Engineer: A tryptophan sits in a loop of this target, between a proline and a histidine. The protein is a Bacillales ferredoxin subunit of nitrite reductase or a ring-hydroxylating dioxygenase, possibly a single domain of it.

The target sequence is: MKEVVCKKEELSPGNIMSANVGPIPIVLCRTPDGEFYAFTNKCVHQGAAMSEGVLCGAPAPTDTPGEYNYEKEGEILRCPWHGIEYDIKNEGRMLVDPNRKLGNFNVSFEADNVIVSTKQ

The starting minibinder, of 94 residues, is: QSFIRGSKEGKKKIKKILKLLKKFEKKYISNKKISDKEKKKKFLKLLDKIEKLLKGPDKDLIDLWREVANSQPDSEISKQLFYLKRIYEWMESN

This is the structural model for those sequences.
């Protein structure tokens, strides 16, 4: 299955949007470097719509408890219900347990059109 | 759906949970005299204690962390605590 979900300009870098590929809800993500990624719009934990979440950076601890350095800004997708975090550029893998990941989709282009398709 | 996030009663529970997580961090995580096996044992007990403060669907997050702790090497407990604490800090702010 595949769908034309938007034009490139309809999703600015650092943002996400909801879409569908047939009956399947997806979240389309555009990282700050302009690249597109698509996942099942369903948190691994309890199925929250990931498109209602936010893009953020990956936290790295400091020597001071409660303080964090942030890396990969705009490359981490956070679940809206419980804040579980996924690495967009690493196949949507959960940060705490990389063996758990969001369902993945292929992203391709026809001129300005962003096309999302199921993987075989 | 989480009931604990965004309510007055839930906010009190989040603060209590954060105190437990921060106390565990201070006592166990940086203590090289405590083995990773013992840290895991204590972490699982901490998860049980936190779960008792929760109701219904809010317990499912703790079930997930228990599954993660049991499926990963004992050396990963520091990371698991880090992300659990981060989640409750996020819930406190939202």
């Amino acid at each position: 299955m595949k769908e034309v979900v938007c034009k490139k300009e309809e999703l600015s870098p650092g943002n996400i949007m909801s879409a569908n590929v047939g009956p399947i809800p997806i979240v389309l993500c555009r990282t700050p470097d302009g690249e597109f990624y698509a996942f099942t719009n369903k948190c691994v934990h309890q199925g929250a719509a990931m498109s209602e979440g936010v893009l953020c950076g990956a936290p790295a601890p400091t020597d001071t408890p409660g303080e964090y350095n942030y890396e990969k800004e705009g490359e981490i997708l956070r679940c809206p219900w419980h804040g579980i975090e996924y690495d967009i550029k690493n196949e949507g893998r959960m940060l705490v347990d990389p063996n758990r990941k969001l369902g993945n989709f292929n992203v391709s282009f026809e001129a300005d059109n962003v096309i999302v398709s199921t993987k075989q | 759906q989480s009931f604990i996030r965004g309510s007055k009663e839930g906010k009190k529970k989040i603060k209590k949970i954060l105190k437990l997580l921060k106390k565990f961090e201070k006592k166990y995580i940086s203590n090289k005299k405590i083995s990773d096996k013992e840290k895991k044992k204590k972490f699982l007990k901490l998860l049980d204690k936190i779960e008792k403060l929760l109701k219904g669907p809010d317990k499912d997050l703790i079930d997930l962390w228990r599954e993660v702790a049991n499926s990963q090497p004992d050396s990963e407990i520091s990371k698991q605590l880090f992300y659990l604490k981060r989640i409750y800090e996020w819930m406190e702010s939202n």

How do they meet?

Analyst: The binder's N-terminal loop lies against that tryptophan, target W81. Its third helix runs past target H45, I84 and R100, and its fourth reaches from target V96 across to Y68 and H82. All structures and outcomes here come from computation, and no experiment confirms them.

Engineer: The first round changes K to G at position 85, in the binder's fourth helix, where the lysine only grazes target Y68. What happens?

Analyst: Predicted binding is essentially unchanged. Glycine makes no lasting contact, and the lysine probably contributes little. The starting design remains the running best.

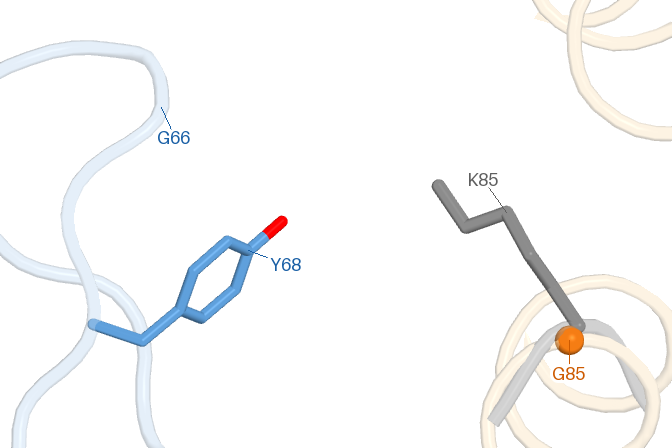
K to G at position 85 near target G66 and Y68, with the old side chain gray, the new one orange and target residues blue. Dashes in these pictures mark polar contacts in a single prediction; the text counts only contacts that most of the models share.

Engineer: What about Q to R at position 1? The glutamine rests on target W81 and forms a backbone hydrogen bond with Q46.

Analyst: The model sees no real difference. Arginine keeps both interactions, which apparently do not depend on glutamine itself.

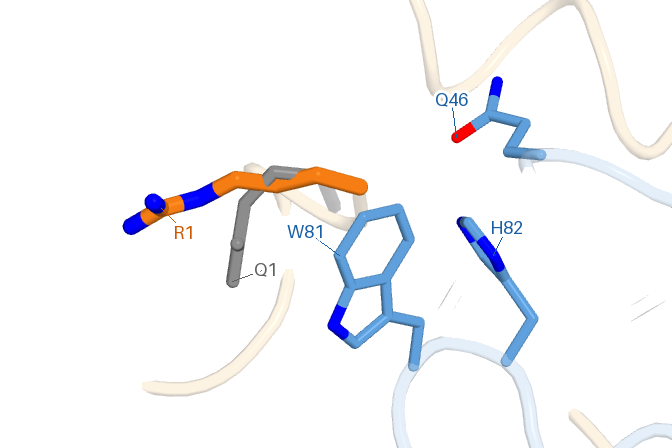
Q to R at position 1, with target Q46, W81 and H82.

Engineer: In the third helix, binder L64 lies against target H45, M94 and R100. How does L to F at position 64 fare?

Analyst: It is about as likely to bind, by the model. The ring keeps those partners and adds target I84, while binder L61 and I87 lose touch with I84. Packing seems to be redistributed without a net gain, and leucine stays.

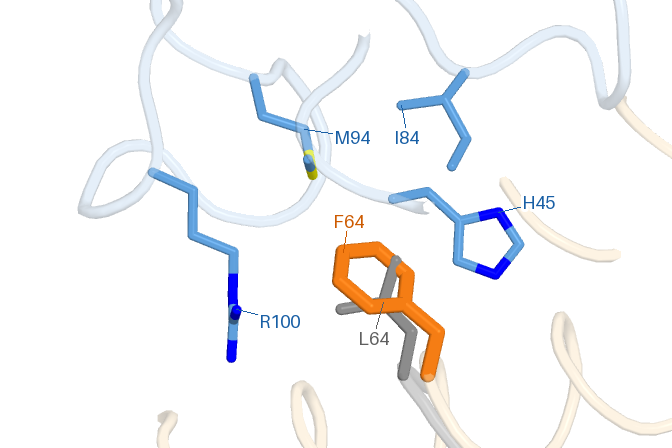
L to F at position 64, with target H45, I84, M94 and R100.

Engineer: Binder E89, in the fourth helix, touches target Y68 and hydrogen bonds to it. What does E to L at position 89 do?

Analyst: Predicted binding holds steady. Leucine has no stable target contact, so the glutamate's hydrogen bond looks dispensable.

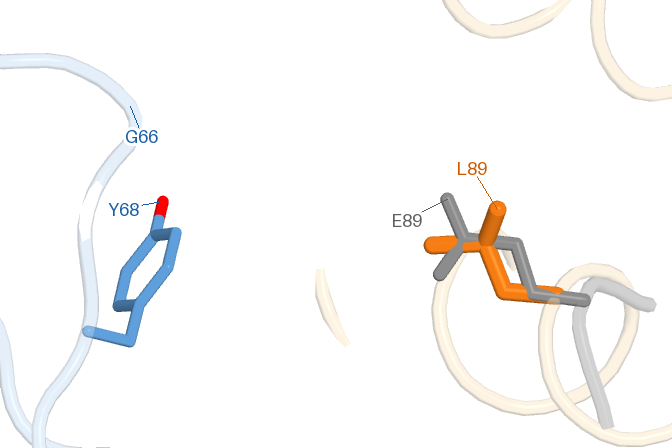
E to L at position 89, with target G66 and Y68.

Engineer: And E to K at position 89, replacing that same partner of target Y68?

Analyst: Again the prediction hardly moves. Lysine only brushes Y68. Acidic, nonpolar and basic side chains all perform alike, suggesting that little rides on this position. Neither substitution is kept.

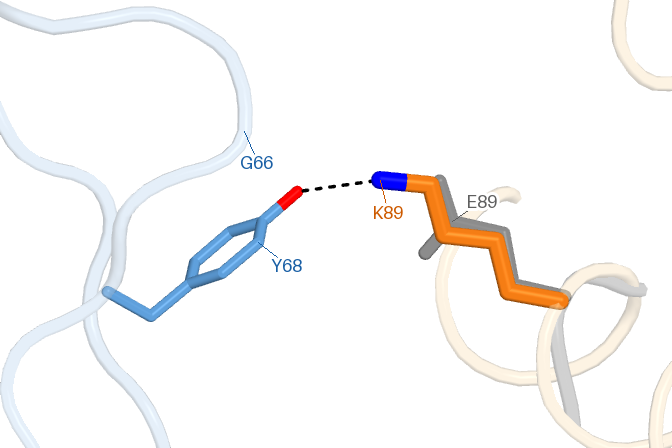
E to K at position 89, with target G66 and Y68.

Engineer: Next is L to N at position 64, where leucine meets target H45, M94 and R100.

Analyst: That is predicted to weaken binding greatly. Asparagine hydrogen bonds to R100 but gives up the packing, and binder D60 loses its backbone hydrogen bond with target H45. A small polar group probably cannot replace the nonpolar surface that leucine or phenylalanine supplies.

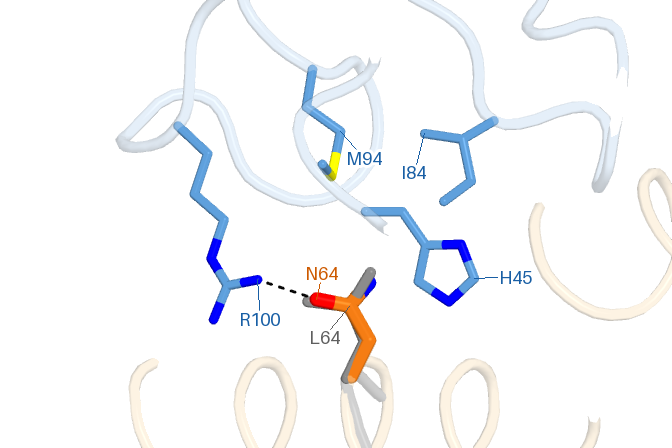
L to N at position 64, with target H45, I84, M94 and R100.

Engineer: What if that leucine, among the same neighbors, goes from L to R at position 64?

Analyst: The design is far less likely to bind, by the model. The packing disappears, and a positive charge now sits near target R100. Repulsion may contribute, but the failing shared with asparagine seems to be polarity in a hydrophobic spot. The starting design is still the running best.

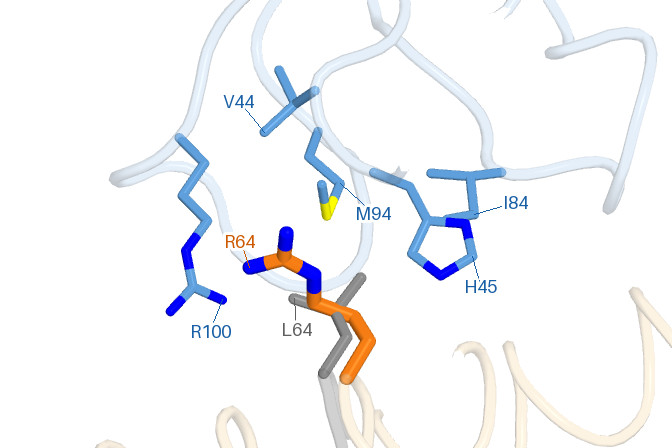
L to R at position 64, with target V44, H45, I84, M94 and R100.

Engineer: Binder K79, in the fourth helix, lightly touches target L95, V96 and P98. What comes of K to R at position 79?

Analyst: No appreciable change in binding is predicted. Arginine hydrogen bonds to the backbone of L95 and V96, but those bonds may merely replace ones to water. Lysine stays.

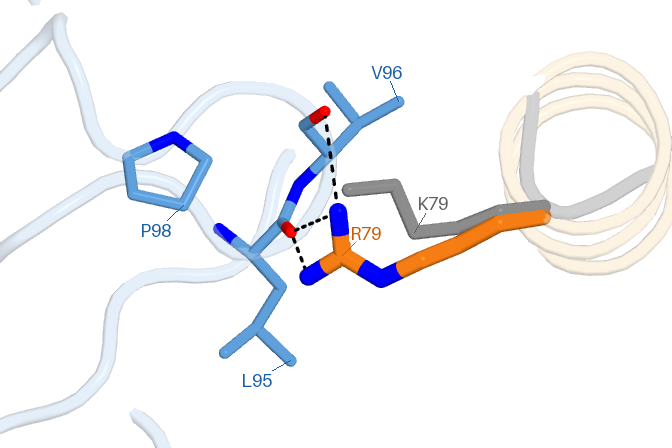
K to R at position 79, with target L95, V96 and P98.

Engineer: How about E to D at position 25, in the first helix, where glutamate has no persistent target contact?

Analyst: It leaves predicted binding where it is. Aspartate makes no steady contact either, as expected for a shorter acid outside the interface.

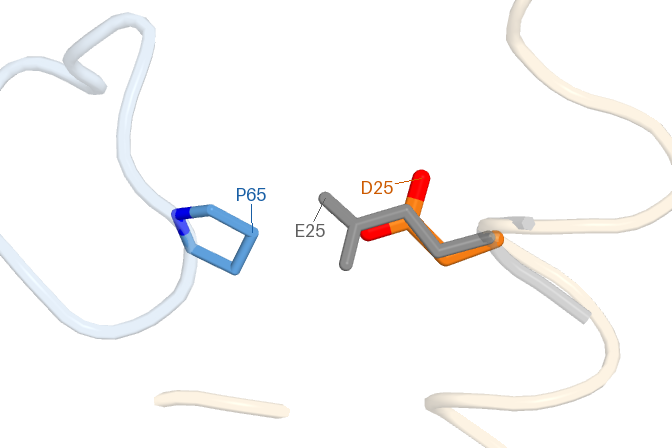
E to D at position 25, with target P65.

Engineer: In the third helix, binder L61 nestles against target H45, H82 and I84, with a backbone hydrogen bond to H45. What follows from L to V at position 61?

Analyst: The model rates the two about equally. Valine retains only the H82 contact, while binder D60 gains packing against target Q46. A smaller aliphatic residue appears tolerable, though it is not adopted.

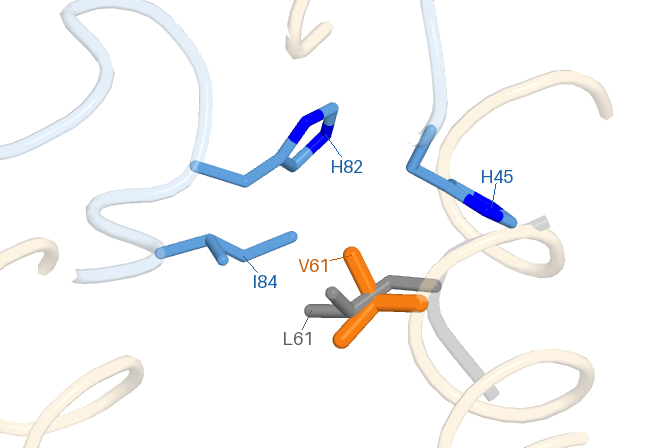
L to V at position 61, with target H45, H82 and I84.

Engineer: Binder W90, in the fourth helix, covers target R78, P80, W81, H82 and G83. What about W to F at position 90?

Analyst: This is predicted to strengthen binding, and it becomes the running best. Phenylalanine touches the same residues. Binder K79, R86 and I87 gain contacts with target V96, Y68 and H82 respectively, although binder D60 and L61 lose some of theirs. The smaller ring may let the fourth helix settle more snugly.

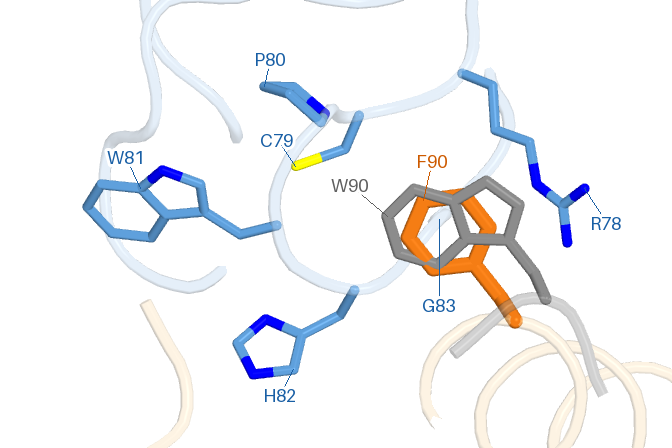
W to F at position 90, with target R78, C79, P80, W81, H82 and G83.

Engineer: On that background comes V to I at position 68, in the third helix. The valine leans on target D97.

Analyst: The substitution is predicted to boost binding and joins F90 in the running best. Isoleucine has the same partner, so the contacts do not explain the gain. Its extra carbon may fill the space better.

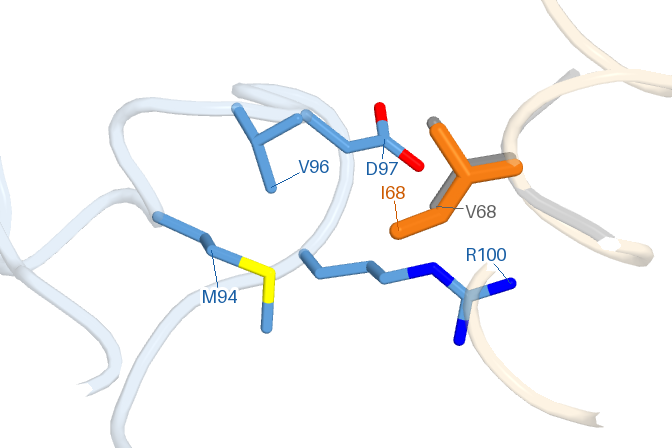
V to I at position 68, with target M94, V96, D97 and R100.

Engineer: Binder I87, in the fourth helix, now rests against target H82. How does I to N at position 87 turn out?

Analyst: The design is more likely to bind, by the model, so the running best now carries F90, I68 and N87. Asparagine hydrogen bonds to the backbone of target H82 and G83. Nearby, binder Y83 gains contact with target E85, and binder R86 forms a backbone hydrogen bond with target R78. A short amide probably suits this stretch because it can satisfy backbone polar groups that isoleucine cannot.

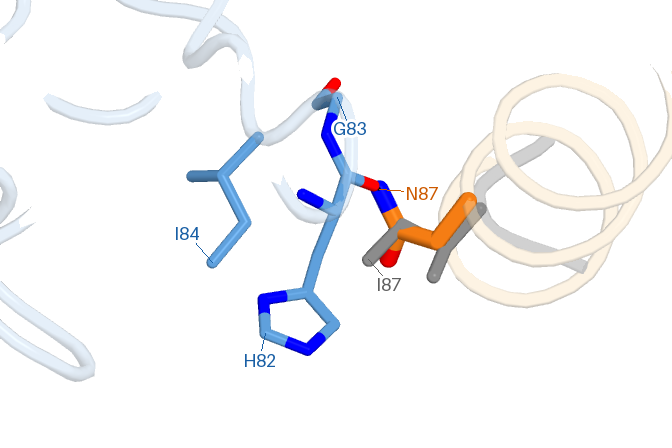
I to N at position 87, with target H82, G83 and I84.

Engineer: In the same helix, binder F82 spans target P59, A60, P61 and Y68. What is the effect of F to V at position 82?

Analyst: It is predicted to diminish binding. Valine reaches only Y68, and binder R86 and E89 lose their contacts with that tyrosine. Valine is presumably too small to cover the proline-rich patch.

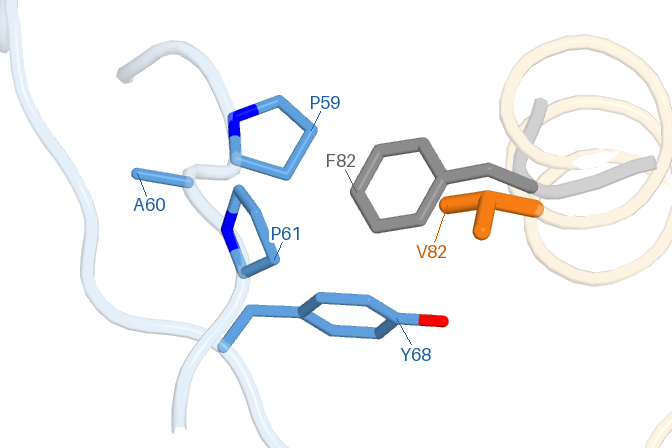
F to V at position 82, with target P59, A60, P61 and Y68.

Engineer: And Q to A at position 80, where the fourth helix's glutamine presses on target V96?

Analyst: Predicted binding stays level. Alanine scarcely reaches V96, perhaps at little cost because binder W65, K79 and Y83 also cover it. Glutamine is retained.

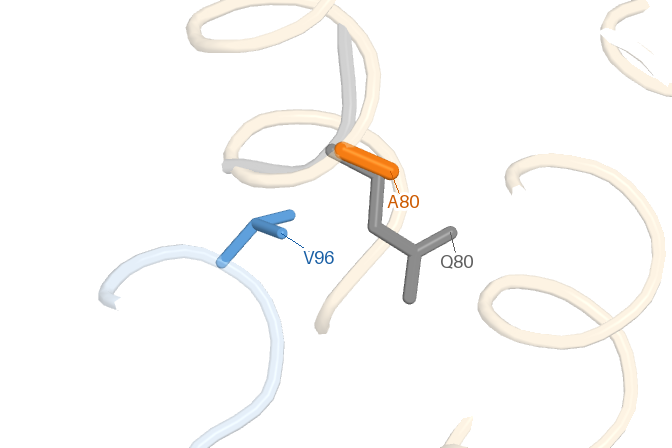
Q to A at position 80, with target V96.

Engineer: What about F to H at position 82, again replacing the ring over target P59, A60, P61 and Y68?

Analyst: By the model, that design is less likely to bind. Histidine holds only Y68, and binder K79 and E89 lose hydrogen bonds to the target. Aromaticity alone seems insufficient when the ring is smaller and more polar.

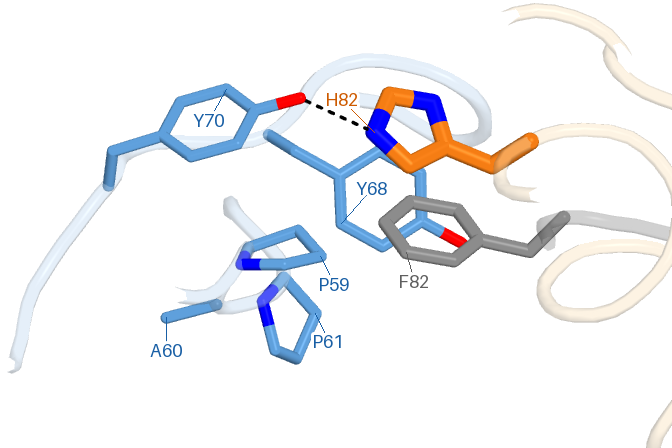
F to H at position 82, with target P59, A60, P61, Y68 and Y70.

Engineer: Now I to V at position 68, which restores the original residue where isoleucine touches target D97.

Analyst: Binding is predicted to weaken sharply. Valine still meets D97, but binder F82 slips off target A60 and P61, and binder Y83 off target E85. Isoleucine may help position the neighboring helix. The loss exceeds the earlier gain, possibly because N87 is now present, and isoleucine stays.

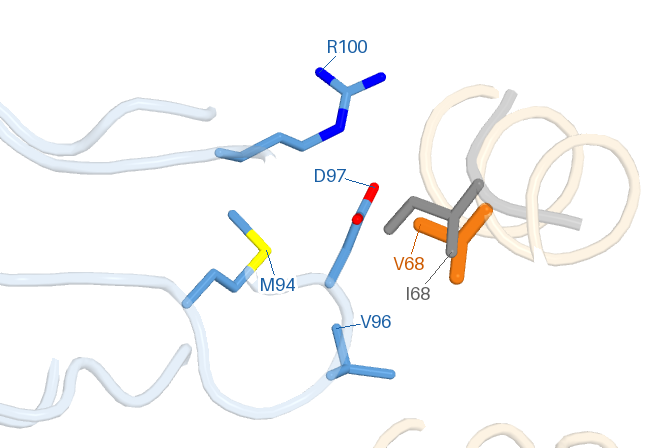
I to V at position 68, with target M94, V96, D97 and R100.

Engineer: Binder L61 currently touches target H45 and H82, with its backbone hydrogen bond to H45. What does L to F at position 61 do?

Analyst: It is predicted to diminish binding substantially. The ring contacts both histidines and target I84, but the backbone bond goes. Binder D58 gains a hydrogen bond to target H82, while binder D60 and Q72 lose theirs to target Q46 and D97. Where leucine and, earlier, valine fit, the bulky ring probably displaces the helix.

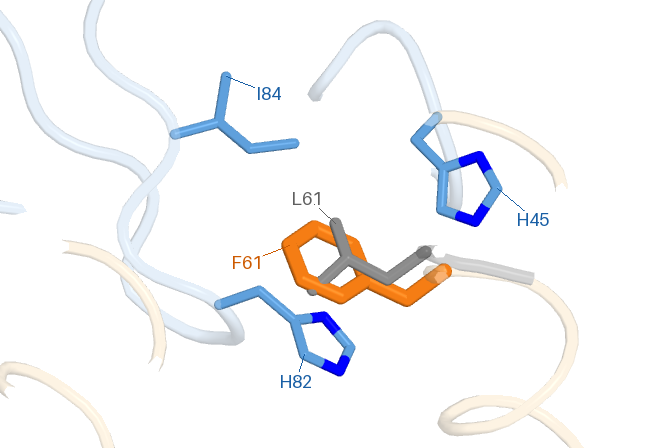
L to F at position 61, with target H45, H82 and I84.

Engineer: And F to K at position 82, in place of the ring lying across target P59, A60, P61 and Y68?

Analyst: The model expects this to weaken binding. Lysine just skims P59, and binder E89 stops packing against target Y68. Like valine and histidine, it lacks the broad nonpolar face this patch seems to prefer, so phenylalanine stays.

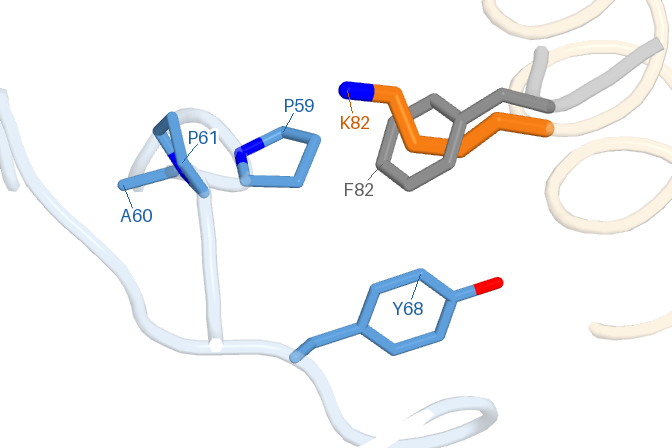
F to K at position 82, with target P59, A60, P61 and Y68.

Engineer: Which design comes out best overall?

Analyst: The one combining W to F at position 90, V to I at position 68 and I to N at position 87. By the model, it is far more likely to bind than the start, and its interface is predicted with confidence.

Its sequence is: QSFIRGSKEGKKKIKKILKLLKKFEKKYISNKKISDKEKKKKFLKLLDKIEKLLKGPDKDLIDLWREIANSQPDSEISKQLFYLKRNYEFMESN

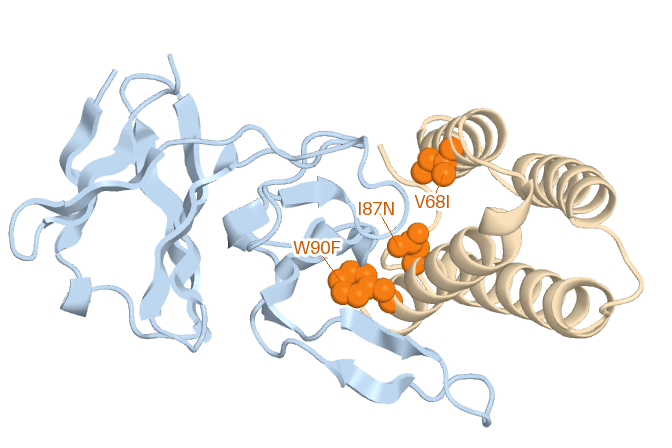
The whole final complex, with the target pale blue, the binder pale orange and side chains that differ from the start as orange spheres.

Engineer: So what does this target want from a binder?

Analyst: The predictions favor well-fitted nonpolar side chains with a precisely placed polar one. On the binder's fourth helix, that means phenylalanine at 82 over the target's prolines and Y68, phenylalanine rather than tryptophan at 90 against the target's W81 loop, and asparagine at 87 for the backbone of target H82 and G83. On the third helix, they favor isoleucine at 68 beside target D97, leucine or phenylalanine at 64 near target H45 and R100, and a modest aliphatic residue at 61.

Binder positions 1, 25, 79, 80, 85 and 89 tolerate the substitutions tried, without predicted benefit. The model argues against polar or positive residues at 64, a bulky ring at 61, shortening 68 to valine, and smaller or more polar replacements at 82.